Side-chain replacements in an antibody Fv against an ANR family transcriptional regulator

The surface that the binder covers is mostly helical, mixing aromatic and aliphatic side chains with several basic ones, and is bordered by a loop near the N-terminus. It belongs to an ANR family transcriptional regulator from Haemophilus parahaemolyticus. The structures and effects described here all come from modelling, and none has been checked by experiment.

Target sequence: MQPLKNFTTLLESPEAYNARVRAVHLEKMAAREEKDKPRRHKLYTEAAELWEKAKALKQCADLMAYCERRKAYCLSTAALASK

Starting Fv: VH: QVQLQQSDAELVKPGASVKISCKASGYSITFFDIHWVKQKPEQGLEWIGYIYPFDGDTKYNEKFKGKATLTADKSSSTAYMQLNSLTSEDSAVYFCKMNSKSYWGQGTTLTVSS VL: DIVMTQSQKFMSTSLGNRVSVTCKASQNIGPMLAWFQQKPGQSPKTLIYSASKRHSGVPDRFTGSGSGTDFTLTINNVQSEDLAEYFCQQEIQYPWTFGGGTKLEIK

The predicted pose of the binder on its target:
């Protein structure tokens, strides 16, 4: 994707950027999955794993905080929706 | 210090529209959710909605559907909120925020006066 | 909508003291709560996210605790620059909702 090569980041690597892109897409798929609760839970769990991967690639503090908040959202939404 | 820069204060007449900008300095907003918040001193804070600039996906607080339209320009790293059919109830300070940032935008004061 | 309640609208304290600001959610929000500070005439600054995580640059005298429905922001060793209004916000469900705020005065 052209934007990935020209993206100006606050110390974000291409690998971290790509992980965030995919995490966002999985979150959107999970949000649209209203009928298959196991699939919805799996999609949020996979998104959380990608947010953790993006964080672990040593982002700047701002991007690490964002990744942590998104991961927490994914895990919390998955857990609370099963109740 | 300010990393989300909003457009200047607006003084407008009832019935007009206004478009408030929010520019992220130093990096792309493409894969960050940009949120907008209204603050009135006696009525507190209200979440207006968000936009994901990559695909233009938006979500609105039901109270602001038809009132607010959120857009973004990825190439300029700028998010926009248009407010339509302004009344005195729309007079407030409007903030943009990103969860990657501790500091919110500096705020844009909108005054709707006849 | 999730109602966020800050039962204390005003609080007063002295330099060096410890103060606790409370926030109650109308339903279980897990740890998905943020605290932000707004000084008079200024824009907000988020201090705490995910109930207990400090943003970079926030002094460690600010601590957040709680999960579910009951949350606390504790300010240790209060400084003069802590004169502000403090708000909680839930981030689990749209629309995002905010507490009414707690104004901290320093004698």
């Amino acid at each position: 994707m052209q934007p990935l090569k020209n993206f100006t980041t606050l110390l974000e690597s291409p690998e971290a950027y790509n992980a965030r892109v995919r995490a966002v897409h999985l979150e959107k798929m999970a949000a649209r999955e209203e009928k298959d609760k196991p699939r919805r839970h799996k999609l949020y769990t996979e998104a959380a794993e990608l947010w953790e991967k993006a964080k672990a690639l040593k982002q700047c503090a701002d991007l690490m905080a964002y990744c942590e908040r998104r991961k927490a959202y994914c895990l919390s939404t998955a857990a609370l929706a099963s109740k | 210090q300010v990393q989300l820069q909003q457009s200047d204060a607006e003084l407008v007449k009832p019935g007009a529209s206004v478009k408030i900008s929010c520019k992220a300095s130093g990096y792309s907003i493409t894969f960050f959710d940009i949120h907008w918040v209204k603050q009135k001193p006696e009525q507190g804070l209200e979440w207006i909605g968000y936009i994901y600039p990559f695909d233009g996906d938006t979500k609105y607080n039901e109270k602001f559907k038809g009132k607010a339209t959120l857009t973004a320009d990825k190439s300029s790293s700028t998010a926009y909120m248009q407010l339509n059919s302004l009344t005195s109830e729309d007079s407030a300070v409007y903030f943009c925020k990103m969860n990657s940032k501790s500091y919110w935008g500096q705020g844009t004061t909108l005054t709707v006066s006849s | 909508d999730i109602v966020m309640t800050q039962s204390q609208k005003f609080m007063s304290t002295s330099l060096g003291n410890r103060v606790s600001v409370t926030c109650k959610a109308s339903q279980n929000i897990g740890p998905m709560l943020a605290w932000f500070q707004q000084k008079p005439g200024q824009s907000p600054k988020t201090l705490i996210y995910s109930a207990s995580k400090r943003h970079s640059g926030v002094p460690d005298r600010f601590t957040g605790s709680g999960s579910g429905t009951d949350f606390t922001l504790t300010i240790n060793n209060v400084q003069s620059e802590d004169l502000a209004e403090y708000f909680c916000q839930q981030e689990i469900q749209y629309p995002w909702t905010f507490g009414g705020g707690t104004k901290l005065e320093i004698k």

Binder residues are marked HC or LC for the heavy or light chain, and unmarked residues belong to the target. Numbering runs sequentially along each chain and follows no antibody scheme. Each variant is built on, and compared with, the baseline, meaning the best design up to that point.

HC F32Y comes out far behind the starting design in the prediction. The original phenylalanine lies against Arg20, Leu63 and Tyr66, whereas the variant cannot be placed reliably on the target. The site may lack room or a polar partner for the added hydroxyl.

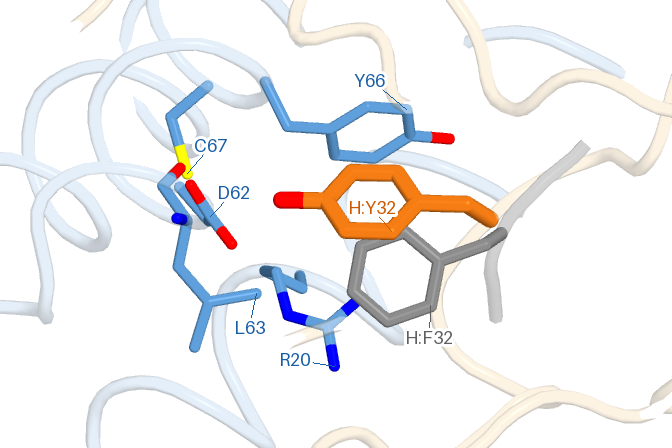
HC F32Y laid onto the earlier pose near Arg20, Leu63 and Tyr66, with the old side chain gray, the new one orange and target residues blue. Only one of the repeated predictions is pictured each time, with dashes for its possible hydrogen bonds; the discussion ignores those that don't recur across predictions.

With HC I29L, predicted affinity increases, and this variant becomes the baseline. Neither side chain makes lasting contact with the target, so the effect is probably indirect, perhaps through the shape of CDR-H1. HC Phe31 now reaches His25, and HC Tyr52 forms a hydrogen bond to it. HC Asp33 leaves Tyr66 and Arg70 and replaces HC Asp55 in a salt bridge with Lys28.

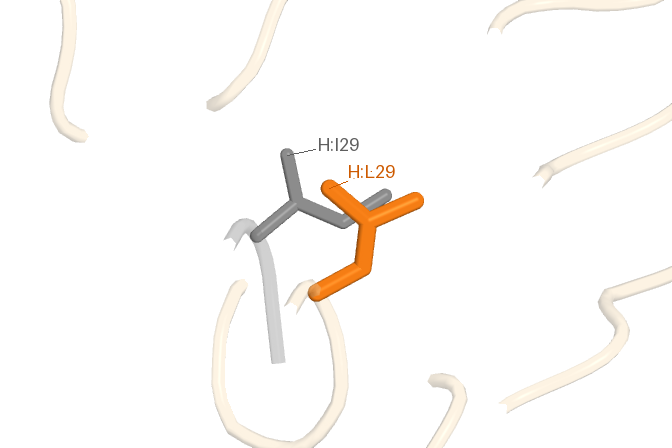
HC I29L, with no target residue near enough to be drawn.

LC Y49D + K53R + I92T decreases predicted affinity sharply. In the baseline, LC Tyr49 rests on Ala65, Glu68 and Arg69 and hydrogen-bonds to Glu68, LC Lys53 grazes Glu68, and LC Ile92 contacts Tyr73 and Leu80. No dependable binding mode emerges for the variant. An aspartate near Glu68 and the reduced hydrophobic surface at LC 92 are both plausible liabilities, but their effects cannot be separated.

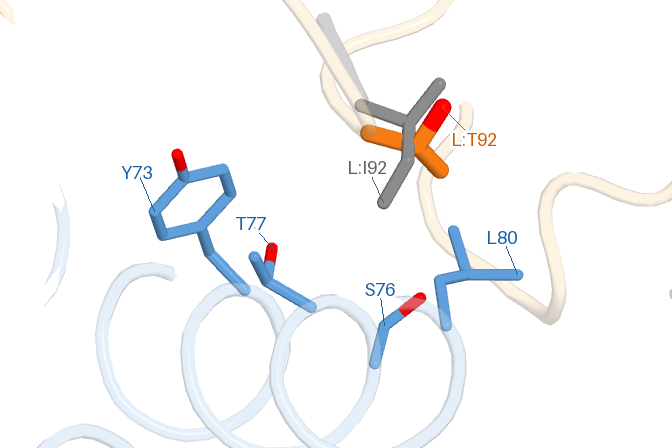
LC I92T beside Tyr73, Ser76, Thr77 and Leu80.

LC W96Y falls behind in the prediction. The tryptophan has no persistent target contact, and the tyrosine only brushes Tyr73. The binder nevertheless shifts, losing the contacts of HC Tyr27 with Leu10, HC Phe31 with His25 and HC Asp33 with Lys28. This position typically lies between the two variable domains, so the larger ring may help to orient the heavy-chain loops.

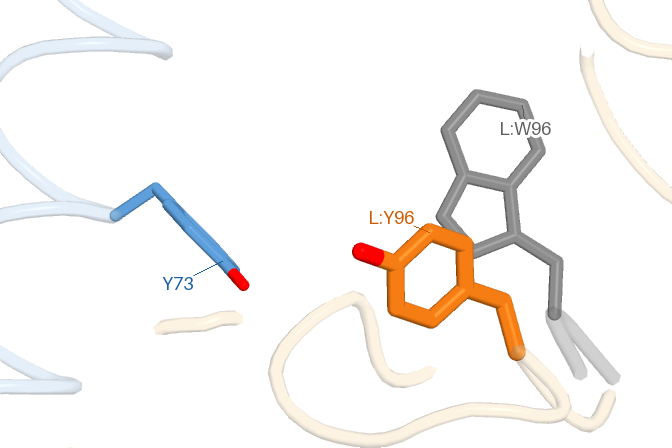
LC W96Y near Tyr73.

HC F54Y + N99E + K101L comes out ahead in the prediction, and all three replacements are carried forward. HC Tyr54 keeps an aromatic ring on His25. HC Glu99 retains the asparagine's contact with Tyr66 and, in place of a backbone hydrogen bond to Arg69, lies against that residue and forms a salt bridge with Arg70. HC Leu101 gives up the lysine's salt bridge to Asp62 and finds no stable partner, while LC Ser56 gains a hydrogen bond to Asp62. A more acidic CDR-H3 should suit the two arginines, although no single replacement can be credited.

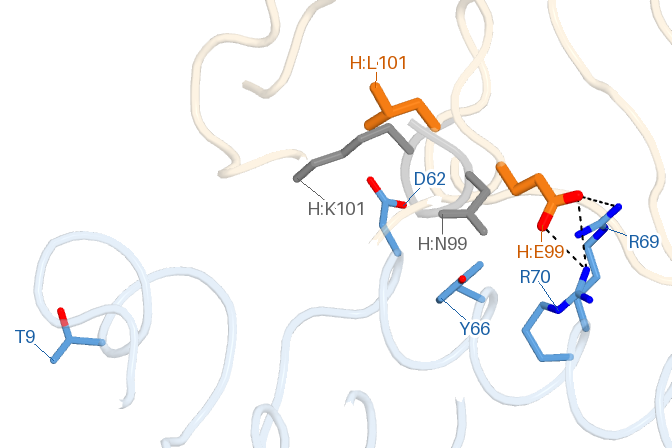
HC N99E + K101L among Thr9, Asp62, Tyr66, Arg69 and Arg70.

For HC F31L + S100G + LC I92L, predicted affinity decreases steeply. HC Phe31 spans Tyr17, Val21 and His25, but in the shifted complex the leucine meets Leu4, Phe7 and Tyr17 and makes a backbone hydrogen bond to Arg20. HC Gly100 only skims Tyr66, against which the serine lay, and LC Leu92 loosens the isoleucine's hold on the helix from Tyr73 to Leu80. HC Tyr52 also leaves His25. Packing thus changes in several places, and the cost cannot be assigned to any one.

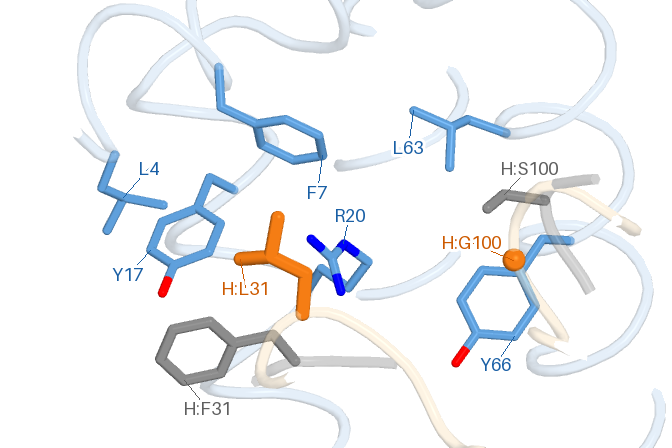
HC F31L + S100G near Leu4, Phe7, Tyr17, Arg20, Leu63 and Tyr66, with the old binder laid onto the new pose.

HC Y54I ends up far behind the baseline in the prediction. The tyrosine lies on His25, whereas the isoleucine meets Tyr17 as the binder moves, and HC Phe31 loses Val21 and His25. A branched side chain seems a poor substitute for a flat ring against the histidine.

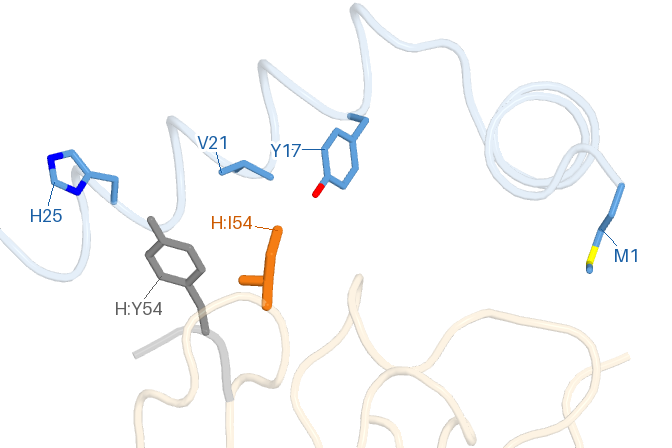
HC Y54I with Met1, Tyr17, Val21 and His25.

Predicted affinity decreases with HC Y27F + S100E + LC S50V. The ring at HC 27 moves from Leu63 to Phe7, HC Glu100 stays on Tyr66 as the serine did, and LC Val50 firms up a marginal contact with Arg69 and Ala72. However, HC Phe32 loses Tyr66 and HC Glu99 loses its salt bridge to Arg70. These losses may outweigh the new packing, though which replacement causes them is unresolved.

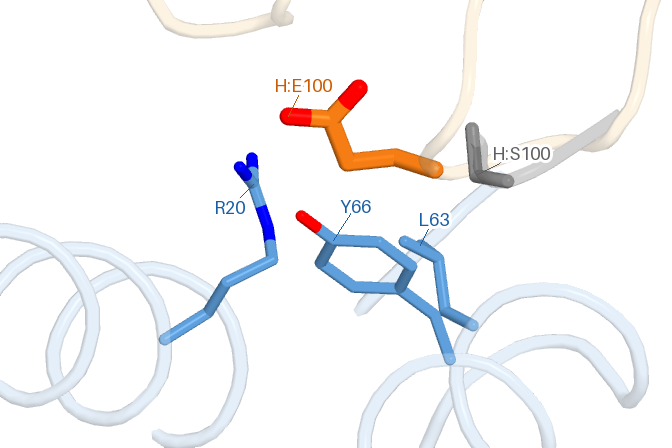
HC S100E near Arg20, Leu63 and Tyr66.

HC Y52E brings a large decrease in predicted affinity. The tyrosine covers Val24, His25 and Lys28 and hydrogen-bonds to His25. Glutamate offers only a salt bridge to Lys28, and the binder shifts, drawing HC Phe31 off Val21 and His25. Complementary charge apparently cannot make up for the ring's broad contact.

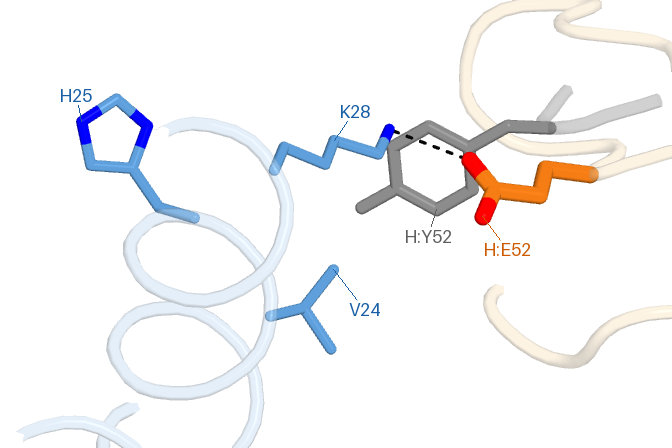
HC Y52E facing Val24, His25 and Lys28.

HC Y50D leaves predicted affinity essentially unchanged, and the baseline stands. The tyrosine is only in slight contact with Lys28, and the aspartate makes no regular contact, so little is lost or gained.

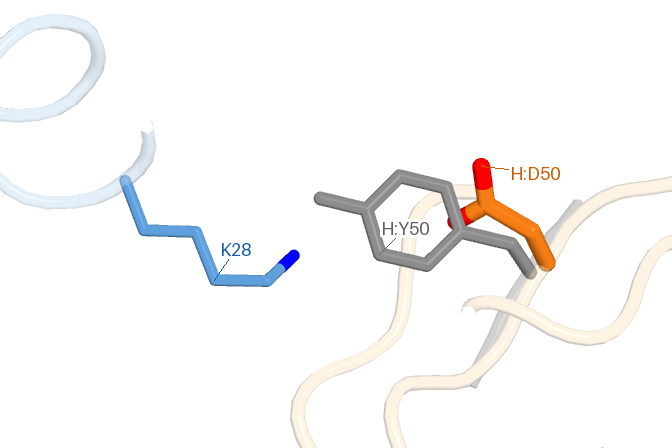
HC Y50D near Lys28.

HC S102D moves ahead in the prediction and joins the baseline. Where the serine had no consistent partner, the aspartate forms a salt bridge with Arg69, and the adjacent HC Leu101 now contacts Leu10. The likely advantage is a charge pair added at a position with no contact to sacrifice.

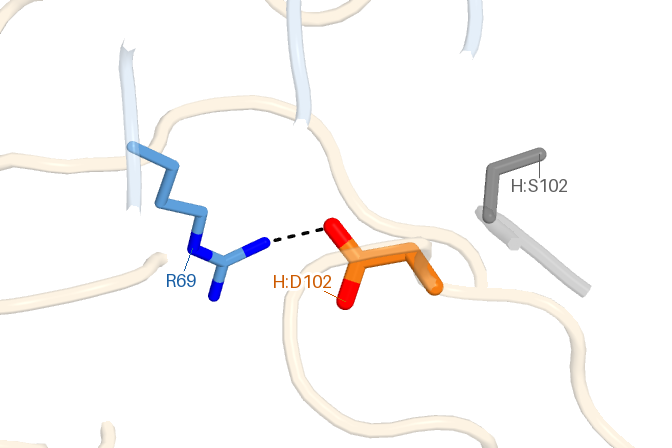
HC S102D with Arg69.

With HC Y52R, the design comes out far behind in the prediction. The tyrosine's packing and hydrogen bond give way to a positive charge close to Lys28. HC Phe31 and HC Tyr54 both lose His25, and the salt bridge from HC Asp33 to Lys28 breaks. Repulsion may contribute, but since glutamate also fares badly here, loss of the tyrosine is the likelier common cause.

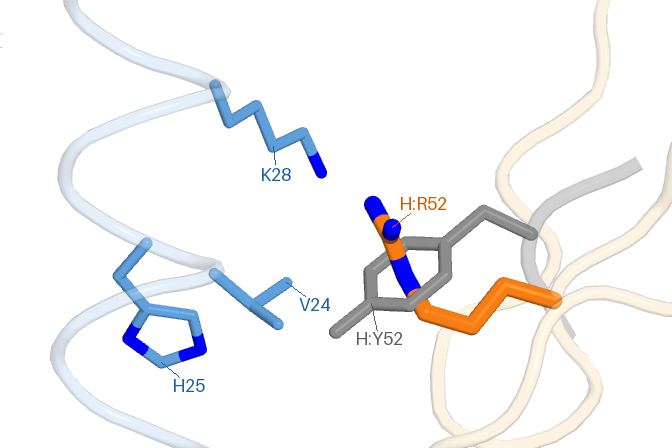
HC Y52R facing Val24, His25 and Lys28.

LC Y49H comes out about level in the prediction and is not retained. Histidine rests on Arg69 as the tyrosine does in this baseline, suggesting that a smaller ring suffices.

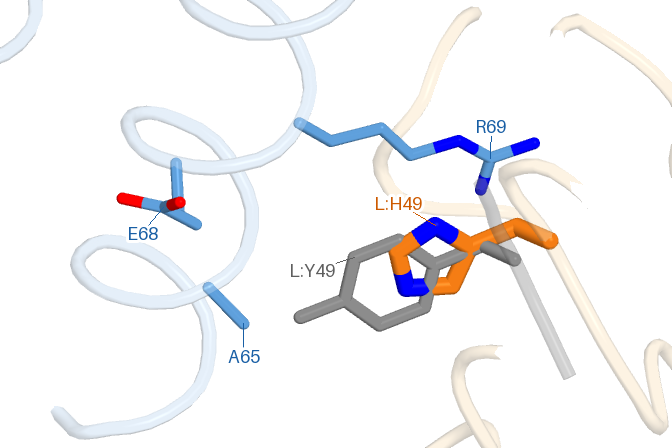
LC Y49H beside Ala65, Glu68 and Arg69.

HC G26N makes no appreciable difference to predicted affinity and is also set aside. Glycine is at the fringe of Phe7, Thr8 and Thr9, and asparagine at that of Phe7 alone. HC Leu101 loses Leu10 without evident cost.

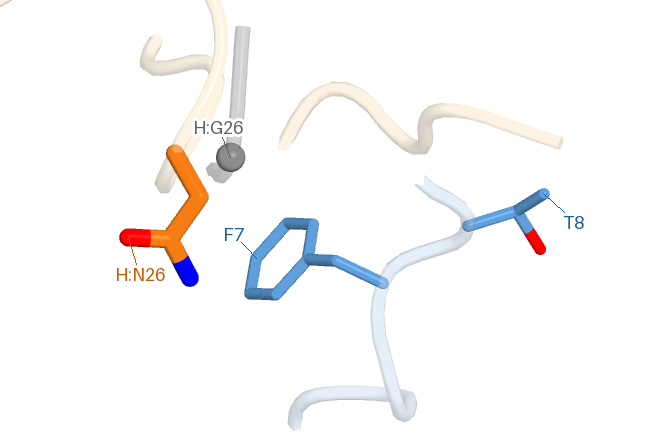
HC G26N near Phe7 and Thr8.

Predicted affinity decreases greatly with HC Y54L. Leucine abandons the tyrosine's contact with His25 and merely grazes Val21. HC Phe31 again loses Val21 and His25, and HC Tyr52 loses its hydrogen bond. As with isoleucine, hydrophobicity alone appears insufficient.

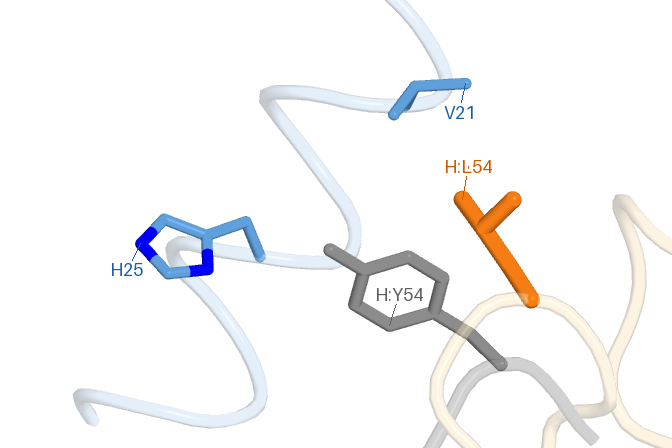
HC Y54L near Val21 and His25.

HC Y54P likewise trails far behind in the prediction. The tyrosine's contact with His25 disappears, and proline establishes none of its own. HC Phe31 leaves Val21 and His25, and HC Asp33 leaves Lys28. Proline may also constrain the loop, but the missing aromatic ring is what it shares with isoleucine and leucine.

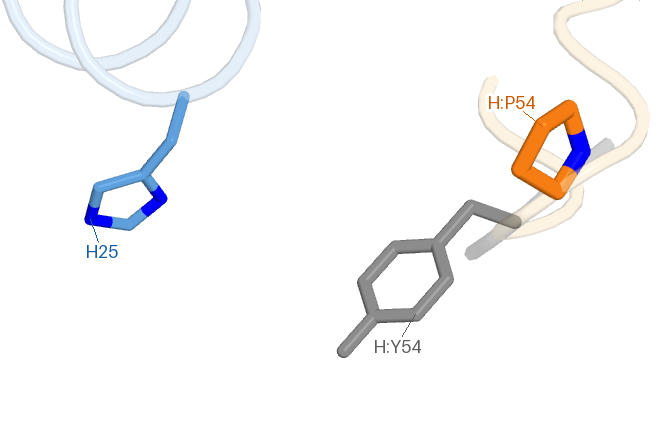
HC Y54P near His25.

The best design overall therefore carries HC I29L + F54Y + N99E + K101L + S102D, with the light chain unchanged. It comes out far ahead of the starting design in the prediction, and its interface is modelled with confidence.

Final Fv: VH: QVQLQQSDAELVKPGASVKISCKASGYSLTFFDIHWVKQKPEQGLEWIGYIYPYDGDTKYNEKFKGKATLTADKSSSTAYMQLNSLTSEDSAVYFCKMESLDYWGQGTTLTVSS VL: DIVMTQSQKFMSTSLGNRVSVTCKASQNIGPMLAWFQQKPGQSPKTLIYSASKRHSGVPDRFTGSGSGTDFTLTINNVQSEDLAEYFCQQEIQYPWTFGGGTKLEIK

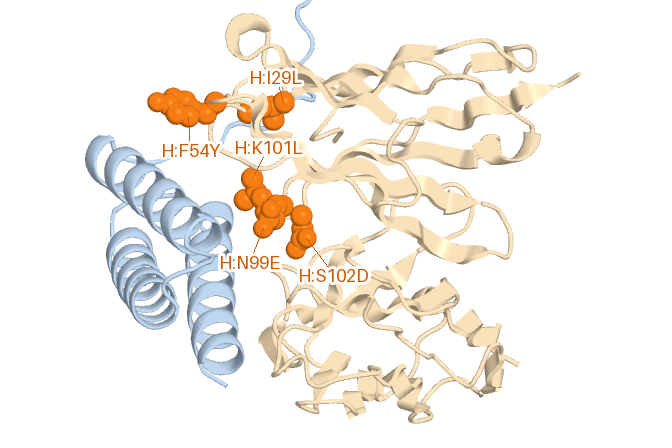
The final complex, with the target pale blue, the binder pale orange and the side chains that differ from the start as orange spheres.

For this target, the predictions favor an aromatic cluster around His25: phenylalanine at HC 31, tyrosine at HC 52 and tyrosine or phenylalanine at HC 54, with HC Asp33 pairing with Lys28. They also favor acidic side chains facing the arginines, with HC Glu99 at Arg70 and HC Asp102 and LC Glu91 at Arg69. HC Phe32 supplies a nonpolar ring against Leu10, Arg20 and Tyr66, while LC Met32 and LC Ile92 provide hydrophobic cover from Ala72 to Leu80. Behind the contact surface, leucine is preferred at HC 29 and tryptophan at LC 96, whereas HC 26, HC 50 and LC 49 tolerate the single replacements tried alone there. The predictions argue against tyrosine at HC 32, either charge at HC 52 and aliphatic residues or proline at HC 54, and more generally against giving up well-seated aromatic packing for a salt bridge.